# Reshaping a helical minibinder for a Propionibacterium transferase

The starting design was a 72-residue minibinder that laid its second and third helices against a 4'-phosphopantetheinyl transferase superfamily protein from Propionibacterium. All structures and binding outcomes here came from computation, not from experiment.

Target sequence: MCEAEKWPDDSFSALTLPGPRAVLTWSRPLADWRRDVPAGLLTAADRLRLGRLRREQDRSRYATARALLHRAGLIASGLGLIPPGTVVRLRASGTNHGTGRPAPDLPGWQVSISHDTAVVVAFSRVPAGVDTQGLDSGGTIRELTSVFTPDERAWLARHPLDADAVRLWTAKEALLKARGTGFLSDPRLSENDTLRRPGVQLAHWRPFPDATAAMAVLDDEPVDWPQGWTVFGGRDPGTVRPA

Starting design: VDDMFRKLDDFFKNISDDDMNMELLRKLNKMFERLLKALQKHPGENPEEYQKHFDKVMGYIKRVMRKLREQR

Backbone model:
């Protein structure tokens, strides 16, 4: 049991969405995750999964996400949203790479995790999703024509910057995670209406200069997004405005 | 269909870095398209199986995307 292990104060970022309805934590993948992620945060299933990962970078991202979830839990506890001393972990049912959805071992809460250049965790009381991607992935994203609707493909054609493609991609991924359906709902069945439905609230921020991230929240109560975030909205895919 | 995905899983289990390239990404995109067309022809059939398949292909797409960026 690891409840008192310190997380270096300047190694992660956090914020709380009003309500409070969600806690977000993010960082770079921890280079020395074996030292910096308390072993007690890793379940037996986590340790088996780590043993199956072949690259150290993948192990770092995996372990970092668990540490970030722990920190989100500490923040929620400090706000009185969960009992003091709670250690939030993912359920042993686990997730396969690219399949299944992570779930915390705490009823009434949800987790969304994304890792790439950054590691981002959302710990939420409402349906929510996060996705992050490095800004230099725009050309690669544009090759994935089948995952975009006709309107989205037309928008991408009018907006050639890498950041445009990354913003659209992360918005779709964050929303699909928040819905809990992945791509089962067929992205084309969720066309532009998904982004315009009441209760869909989505914004972007830059966890680091070389990455963007999207946060989607399914809640009728308006989200008061932090200053400097870019609200995703309107009738056109990828339309953004300052919060 | 399950047999195709078993072969896909085996391929990714033994994959080398050189095999994670744009050609593979385009193949995965085409596979995603085939799943969409199959869903349109058989609406309502085995929705949980289609979800599993969509999520699996998307997971592999994301894995290849991550690797392509790391090789830069």
């Amino acid at each position: 049991m690891c409840e008192a292990e310190k997380w270096p104060d300047d190694s992660f970022s956090a914020l709380t969405l009003p309500g409070p309805r969600a806690v977000l934590t993010w960082s770079r993948p921890l280079a020395d995750w074996r030292r910096d992620v308390p072993a007690g945060l890793l379940t037996a299933a986590d340790r088996l999964r780590l043993g199956r990962l072949r690259r150290e970078q993948d192990r770092s991202r995996y372990a970092t996400a668990r540490a970030l979830l722990h920190r989100a839990g500490l923040i929620a506890s400090g706000l009185g949203l969960i009992p003091p001393g709670t250690v939030v972990r993912l359920r042993a049912s686990g997730t396969n790479h690219g399949t299944g959805r992570p779930a915390p071992d705490l009823p009434g809460w949800q987790v969304s995790i994304s890792h790439d250049t950054a590691v981002v965790v959302a710990f939420s009381r409402v349906p929510a999703g996060v996705d992050t991607q490095g800004l230099d992935s725009g050309g690669t994203i544009r090759e994935l024509t089948s995952v975009f609707t006709p309107d989205e493909r037309a928008w991408l054609a009018r907006h050639p910057l890498d950041a445009d493609a990354v913003r659209l991609w992360t918005a779709k991924e964050a929303l699909l995670k928040a819905r809990g359906t992945g791509f089962l709902s067929d992205p084309r069945l969720s066309e532009n209406d998904t982004l315009r439905r009441p209760g869909v609230q989505l914004a972007h921020w830059r966890p680091f200069p070389d990455a963007t991230a999207a946060m989607a929240v399914l809640d009728d109560e308006p989200v008061d997004w932090p200053q400097g975030w870019t609200v995703f909205g309107g009738r056109d895919p990828g339309t953004v405005r300052p919060a | 269909v399950d047999d195709m995905f078993r072969k896909l899983d085996d391929f990714f289990k033994n994959i080398s870095d050189d095999d994670m390239n744009m050609e593979l990404l385009r193949k995965l995109n085409k596979m995603f398209e085939r799943l969409l067309k199959a869903l349109q022809k058989h609406p309502g059939e085995n929705p949980e199986e289609y979800q599993k398949h969509f999520d699996k292909v998307m997971g592999y797409i994301k894995r290849v995307m991550r690797k392509l960026r790391e090789q830069r």

On the binder's helix 2, Leu25 rested on the target's Thr140 and Leu144, Asn29 hydrogen-bonded to Thr145 and Ser146, and Phe32 lay against Ser146, Val147 and Phe183. On helix 3, Phe54 and Met58 also met Phe183, while Lys62 and Arg69 formed salt bridges with Glu173 and Asp116.

Each trial altered the template, meaning the best design up to that point, and was compared with it. Residues numbered above 72 belong to the target, and lower numbers belong to the binder unless marked otherwise.

## Trial 1

Leu25→Asn with Met65→Phe was predicted to destabilize the complex. Leucine had packed against Thr140 and Leu144, whereas the polar asparagine only grazed Thr140 and Glu143. Phe65 kept methionine's contacts with Thr140 and Ile141 and added Gln133 and Trp169, while Lys62 switched its salt bridge from Glu173 to Asp131. Lost hydrophobic cover over Leu144 may have outweighed the ring's wider reach. The template stayed unchanged.

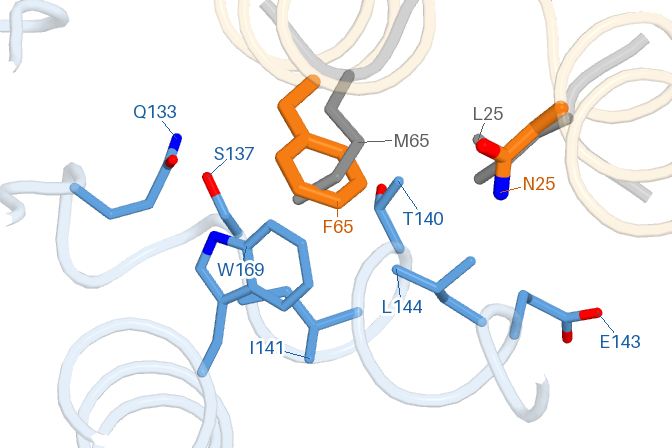
Met65→Phe and Leu25→Asn near Thr140, Leu144 and Trp169, with old side chains gray, new ones orange and target residues blue. Dashes in these pictures mark polar contacts in a single prediction; the text goes by what most predictions agree on, which may be fewer bonds.

## Trial 2

With Leu68→Met, Glu70→Ser and Arg72→Leu, predicted affinity fell sharply, and the binder could not be placed reliably. Leu68 had only brushed Thr140, and Arg72 had no steady partner. Glu70 had formed a salt bridge with the target's Arg61, which neutral serine could not reproduce, though that alone hardly explained so large a drop. None was kept.

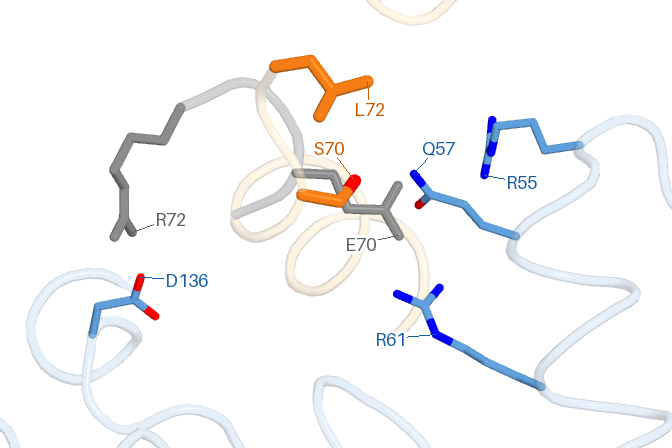
Arg72→Leu and Glu70→Ser, overlaid on the earlier pose, near the target's Arg55, Arg61 and Asp136.

## Trial 3

The variant carrying Ile15→Leu, Asp17→Glu and Gln51→Ala was modelled as a better binder than the template. Position 15 had no lasting target contact in either form, Glu17 gave up aspartate's salt bridge with the target's Arg55, and Ala51 packed against Leu184 as glutamine had. These contacts did not explain the gain, although alanine generally suits a helix. The variant became the template.

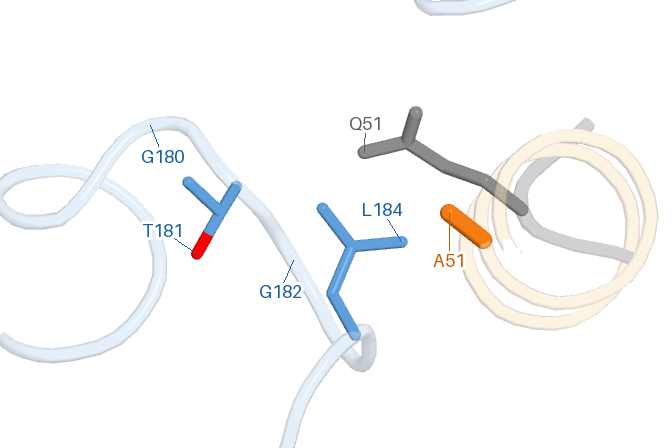
Gln51→Ala beside the target's Gly180, Thr181, Gly182 and Leu184.

## Trial 4

Asn29→Leu with Met58→Lys greatly destabilized the modelled complex, leaving no trustworthy pose. Asparagine had hydrogen-bonded to the backbone of Thr145 and Ser146 and to the serine's side chain, which leucine's hydrocarbon cannot do. Lysine put a charge where methionine had nestled against the aromatic Trp169 and Phe183. Either mismatch could have been responsible, and both substitutions were dropped.

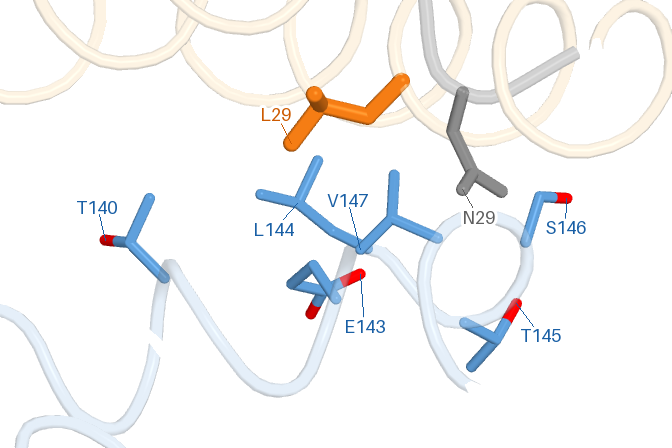
Asn29→Leu, overlaid on the earlier pose, beside Leu144, Thr145 and Ser146.

## Trial 5

After Leu36→Val, Lys62→His and Arg66→Lys, affinity was expected to decrease. Leucine had packed on Pro187 and Arg188, and the shorter valine met Asp186 and Arg188 instead. His62 replaced the salt bridge to Glu173 with a hydrogen bond, and Lys66, like arginine before it, sat near the like-charged Arg61 of the target. Phe54 also lost Pro187, and Glu70 lost its salt bridge. These indirect losses may have mattered, and the template was retained.

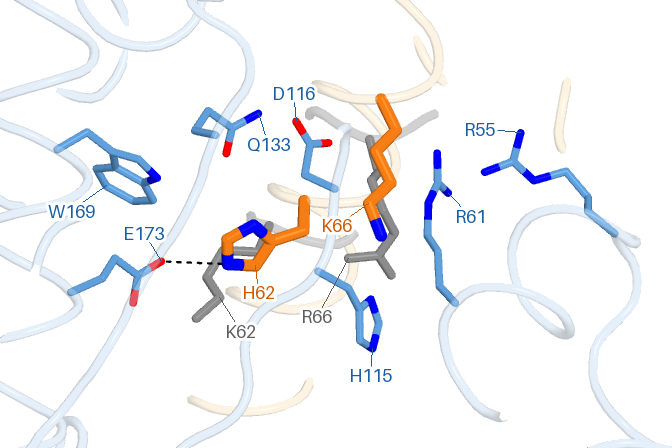
Lys62→His and Arg66→Lys with the target's Arg61, Trp169 and Glu173.

## Trial 6

The Leu25→His, Arg26→Lys and Lys62→Arg variant was a poorer predicted binder than the template. His25 still touched Leu144 and added a hydrogen bond to the Thr140 backbone, and Arg62 preserved the salt bridge to Glu173. Lys26, however, merely leaned on Glu143, with which arginine had formed a salt bridge. Met22 also left Glu143, and Asn29 traded some of its bonds to Thr145 and Ser146 for one to the Glu143 backbone. This disturbance along helix 2 probably cost more than it returned, and the variant was set aside.

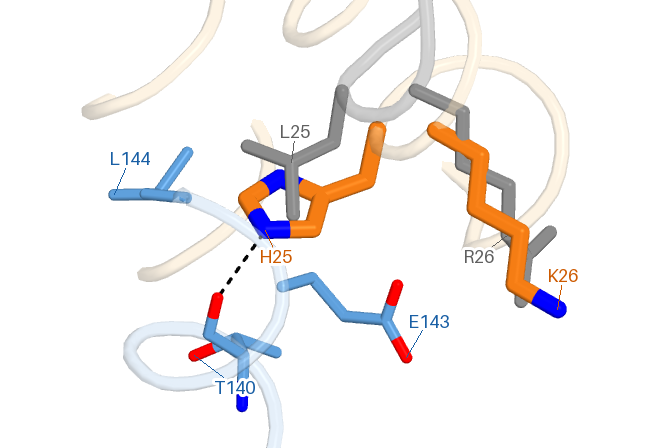
Leu25→His and Arg26→Lys against Thr140, Glu143 and Leu144.

## Trial 7

Phe32→Trp with Lys62→His was computed to stabilize the complex. Tryptophan lost phenylalanine's contact with Arg188 but kept the packing on Ser146, Val147 and Phe183, and it added a hydrogen bond to the Ser146 backbone, something an indole can donate and a phenyl ring cannot. His62 again hydrogen-bonded to Glu173 and removed a positive charge from beside Lys177. Elsewhere, Gln40 reached Glu191 and Asp55 met Leu184. Since His62 had also appeared in trial 5, tryptophan was a plausible but unproven source of the gain. Both were carried forward.

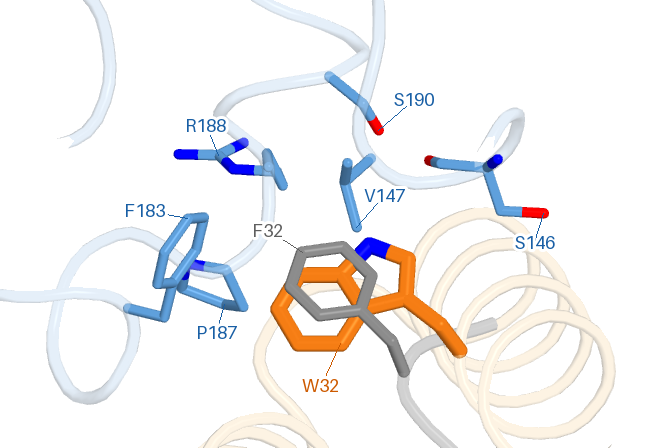
Phe32→Trp among Ser146, Val147, Phe183 and Ser190.

## Trial 8

With Leu25→Phe, Asn29→Pro and Arg69→Glu, expected affinity dropped steeply, and no dependable pose emerged. Phenylalanine added bulk where leucine had fitted against Thr140 and Leu144. Proline removed asparagine's hydrogen-bonding amide and was liable to kink helix 2. Glutamate reversed the charge that had paired with Asp116. Any of these might have sufficed, and the template stood.

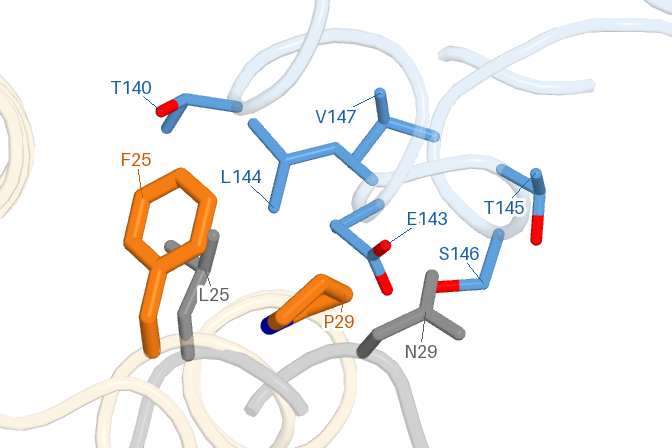
Asn29→Pro and Leu25→Phe along the target stretch from Thr140 to Val147.

## Trial 9

The Trp32→Glu, His62→Asn and Leu68→Tyr variant was predicted to bind far worse than the template and had no reliable placement. Glutamate replaced the large ring on Val147 and Phe183 with a carboxylate, which is costly to bury and seemed the likeliest cause. The shorter Asn62 may also have fallen short of Glu173, while Leu68 had been only lightly in touch with Thr140. All were discarded.

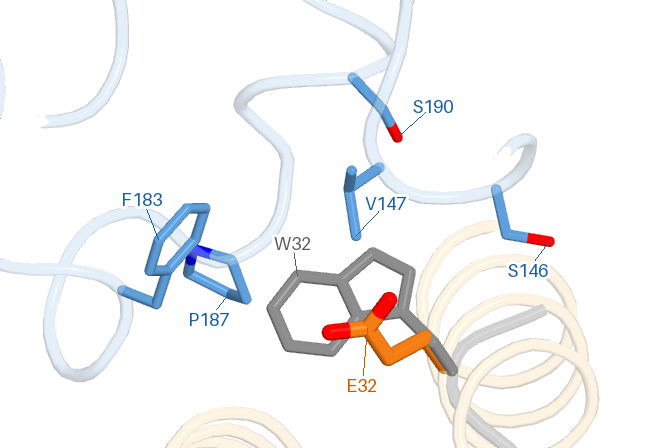
Trp32→Glu, overlaid on the earlier pose, near Ser146, Val147 and Phe183.

## Trial 10

Phe54→Glu with Arg72→Tyr strongly destabilized the predicted complex, and the binder adopted a different pose. Phe54 had packed on Pro187, and Arg72, on this template, had formed a salt bridge with Asp136. Now Glu54 paired with Arg188, while Tyr72 packed on Pro102 and Ile113 and hydrogen-bonded to Gly100 and the target's Arg66. These new contacts apparently could not replace the original fit, so neither substitution was kept.

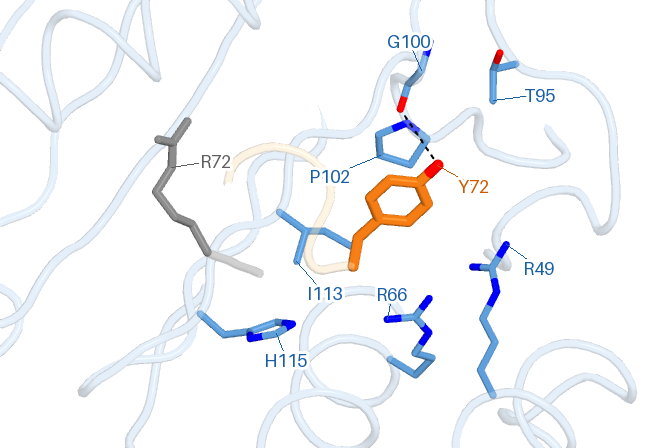
Arg72→Tyr near Gly100, Pro102 and Ile113, with the old binder overlaid on the new pose.

## Trial 11

Following Glu33→His, Phe54→Tyr and Glu70→Leu, computed affinity decreased greatly, and the pose was left uncertain. Glu33 had scarcely met Ser146. Tyrosine added a hydroxyl to the ring resting on Pro187, perhaps where there was no room or partner for it, and leucine removed Glu70's salt bridge, by then made with the target's Arg55. The template did not change.

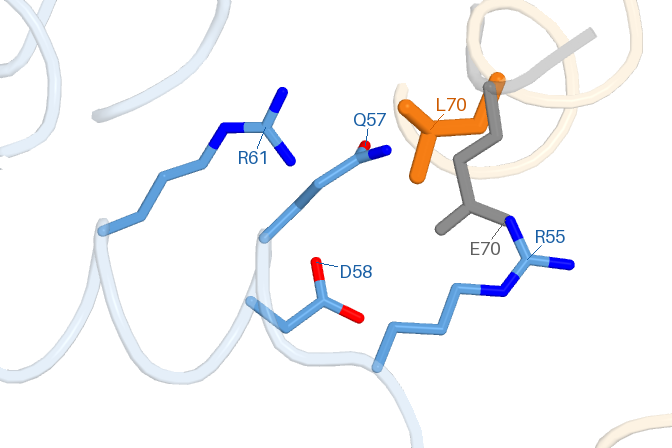
Glu70→Leu near the target's Arg55, Asp58 and Arg61.

## Trial 12

The Trp32→Leu, Gln40→Asn and Met58→Phe variant was modelled as a weaker binder than the template. Leu32 kept packing on Ser146 and Val147 but lost Phe183 and the backbone hydrogen bond. The shorter Asn40 no longer reached Glu191, and Phe58 held Phe183 but exchanged Trp169 for Val147. Phe54 also slipped off Pro187. A new salt bridge from Arg66 to the target's Asp58 seemingly did not compensate, and the variant was dropped.

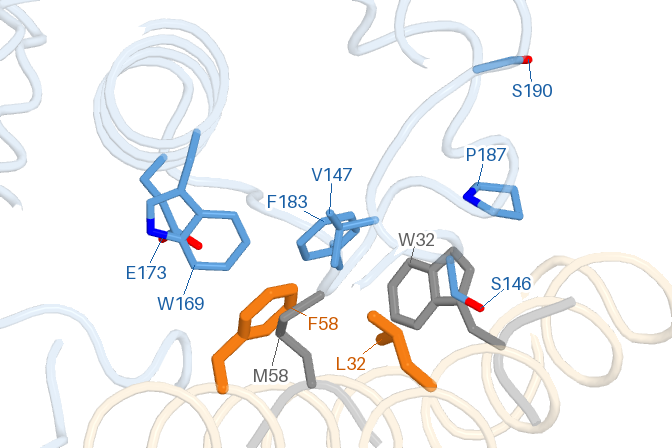
Met58→Phe and Trp32→Leu around Val147, Trp169 and Phe183.

## Trial 13

Leu39→His, Arg66→Lys and Arg69→Lys together were predicted to stabilize the complex. His39 only skimmed Pro187, where leucine had packed on Pro187 and Arg188. Arg66 had lacked a steady partner, but Lys66 formed a salt bridge with the target's Asp58, unlike in trial 5. Lys69 kept Asp116, added a salt bridge to Asp136 and a hydrogen bond to Thr117, and no longer lay near the target's Arg61. Better charge pairing probably explained the gain, and this variant became the template.

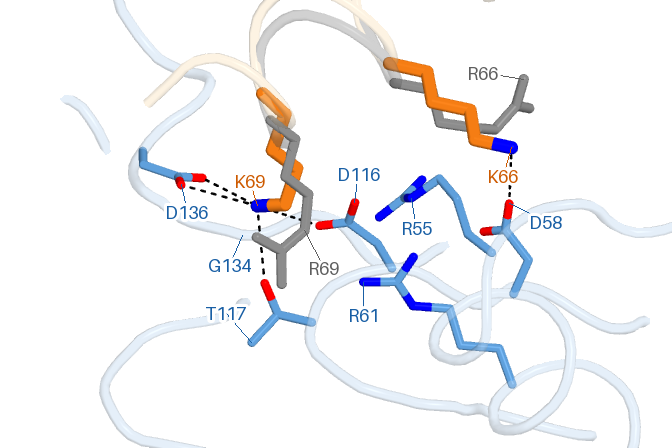
Arg69→Lys and Arg66→Lys with the target's Asp58, Asp116, Thr117 and Asp136.

## Trial 14

With Asp3→Glu, Leu24→Asn and Asp55→Ser, predicted affinity fell a long way. Positions 3 and 24 had no steady target contact before or after, while Ser55 lost aspartate's packing on Leu184 and only grazed Phe183. The pose shifted, separating Leu25 from Thr140 and Asn29 from Leu144 and the Thr145 backbone, although Glu33 gained a salt bridge with Arg153. Asn24 may have unsettled the binder's own fold, but the contacts did not establish this. None was retained.

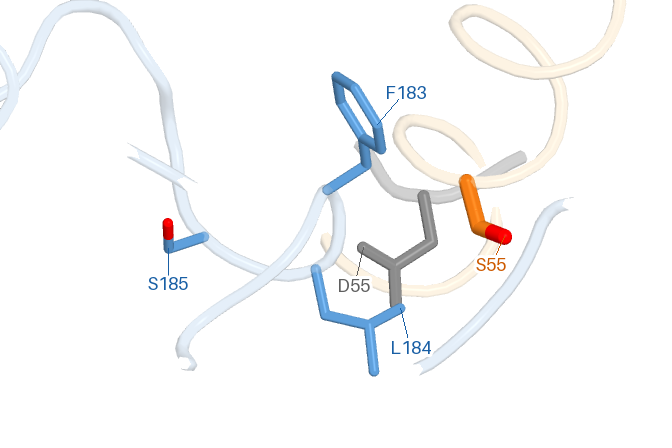
Asp55→Ser beside Phe183, Leu184 and Ser185.

## Trial 15

The Glu33→Gln and Phe54→Leu variant was expected to be a much poorer binder than the template. Gln33 packed on Ser146, which glutamate had only brushed. Leu54 lost Pro187 and hardly reached Leu184, and Lys66 lost its salt bridge to the target's Asp58. Aromatic rings stack well on proline, so hydrophobicity alone may not have been enough at position 54. The template stayed.

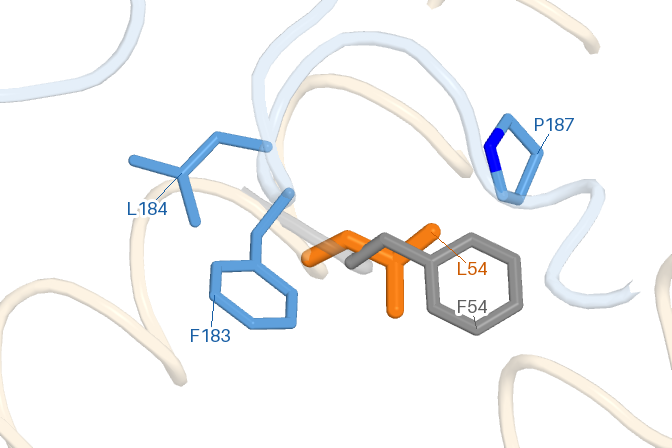
Phe54→Leu near Phe183, Leu184 and Pro187.

## Trial 16

Phe12→Leu, Met20→Phe and Leu36→Val left the predicted stability of the complex about the same. Positions 12 and 20 made no lasting target contact in either form. Leu36 had packed on Ser190 and Glu191, whereas valine only skimmed Ser146 and Ser190, and Met65 gained Thr140. Packing at position 36 thus seemed dispensable in this setting, but with no clear gain the template was kept.

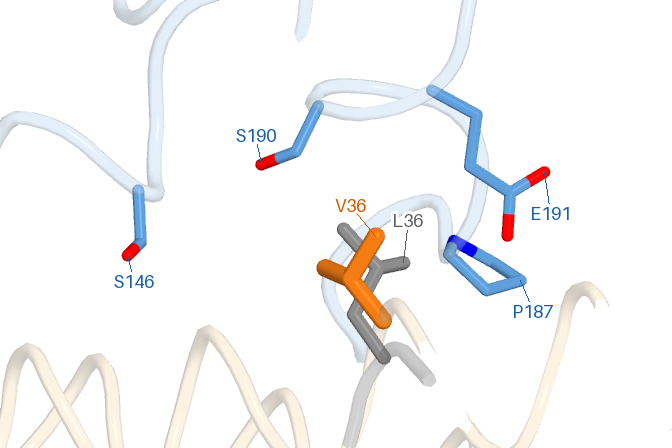
Leu36→Val near Ser146, Ser190 and Glu191.

## Trial 17

After Phe54→Val, Met65→Ile and Lys69→Leu, modelled affinity decreased sharply, and the pose shifted. Position 54 moved from Pro187 to Phe183 and Leu184, and position 65 from Ile141 and Trp169 to Leu144. Leu69 rested on Ser137, unable to make lysine's bonds to Asp116, Asp136 and Thr117. Asn29 also lost hydrogen bonds to Thr145 and Ser146. Removing several anchors at once probably let the binder slide, and the variant was rejected.

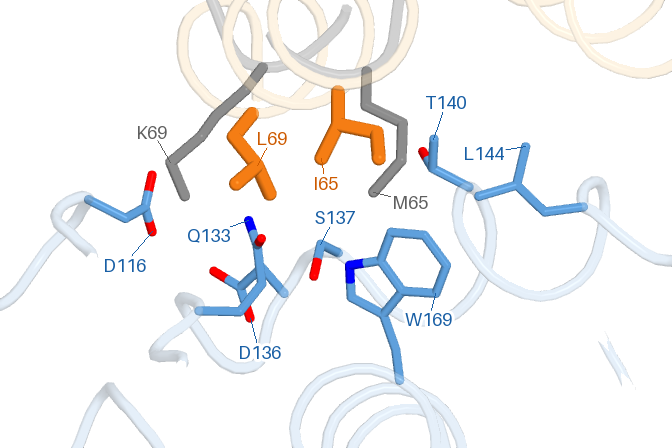
Lys69→Leu and Met65→Ile near Asp116, Asp136, Leu144 and Trp169.

## The final design

The best design was the variant from trial 13, which carried Ile15→Leu, Asp17→Glu, Phe32→Trp, Leu39→His, Gln51→Ala, Lys62→His, Arg66→Lys and Arg69→Lys. It was predicted to bind far better than the start, with a confidently modelled interface.

Final design: VDDMFRKLDDFFKNLSEDDMNMELLRKLNKMWERLLKAHQKHPGENPEEYAKHFDKVMGYIHRVMKKLKEQR

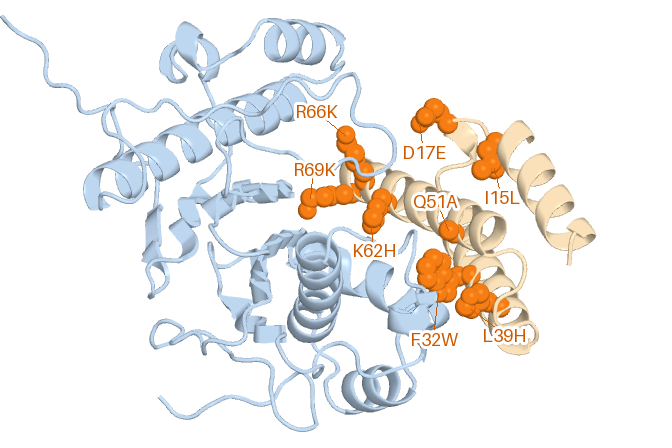
The final complex, with the target pale blue, the binder pale orange and side chains that differ from the start as orange spheres.

## What the target wants

Because substitutions came in groups, these preferences are inferences. On helix 2, the predictions favored leucine at 25 over Thr140 and Leu144, arginine at 26 opposite Glu143, and asparagine at 29 to hydrogen-bond with Thr145 and Ser146. Position 32 did best with tryptophan, which both covered Val147 and Phe183 and bonded to the Ser146 backbone. Gln40 had the length to reach Glu191.

On helix 3, they favored phenylalanine at 54 against Pro187, flexible methionines at 58 and 65 around Trp169, and a hydrogen-bond donor at 62 for Glu173. Toward its end, charges complemented the target, with Lys66 facing the target's Asp58, Lys69 between Asp116 and Asp136, and Glu70 facing the target's Arg55.

The predictions argued against charges at the packing positions 32, 54 and 58, against losing the amide at 29, and against removing the charge at 69 or 70. Every variant that replaced Phe54, even with tyrosine or leucine, was predicted to bind far worse.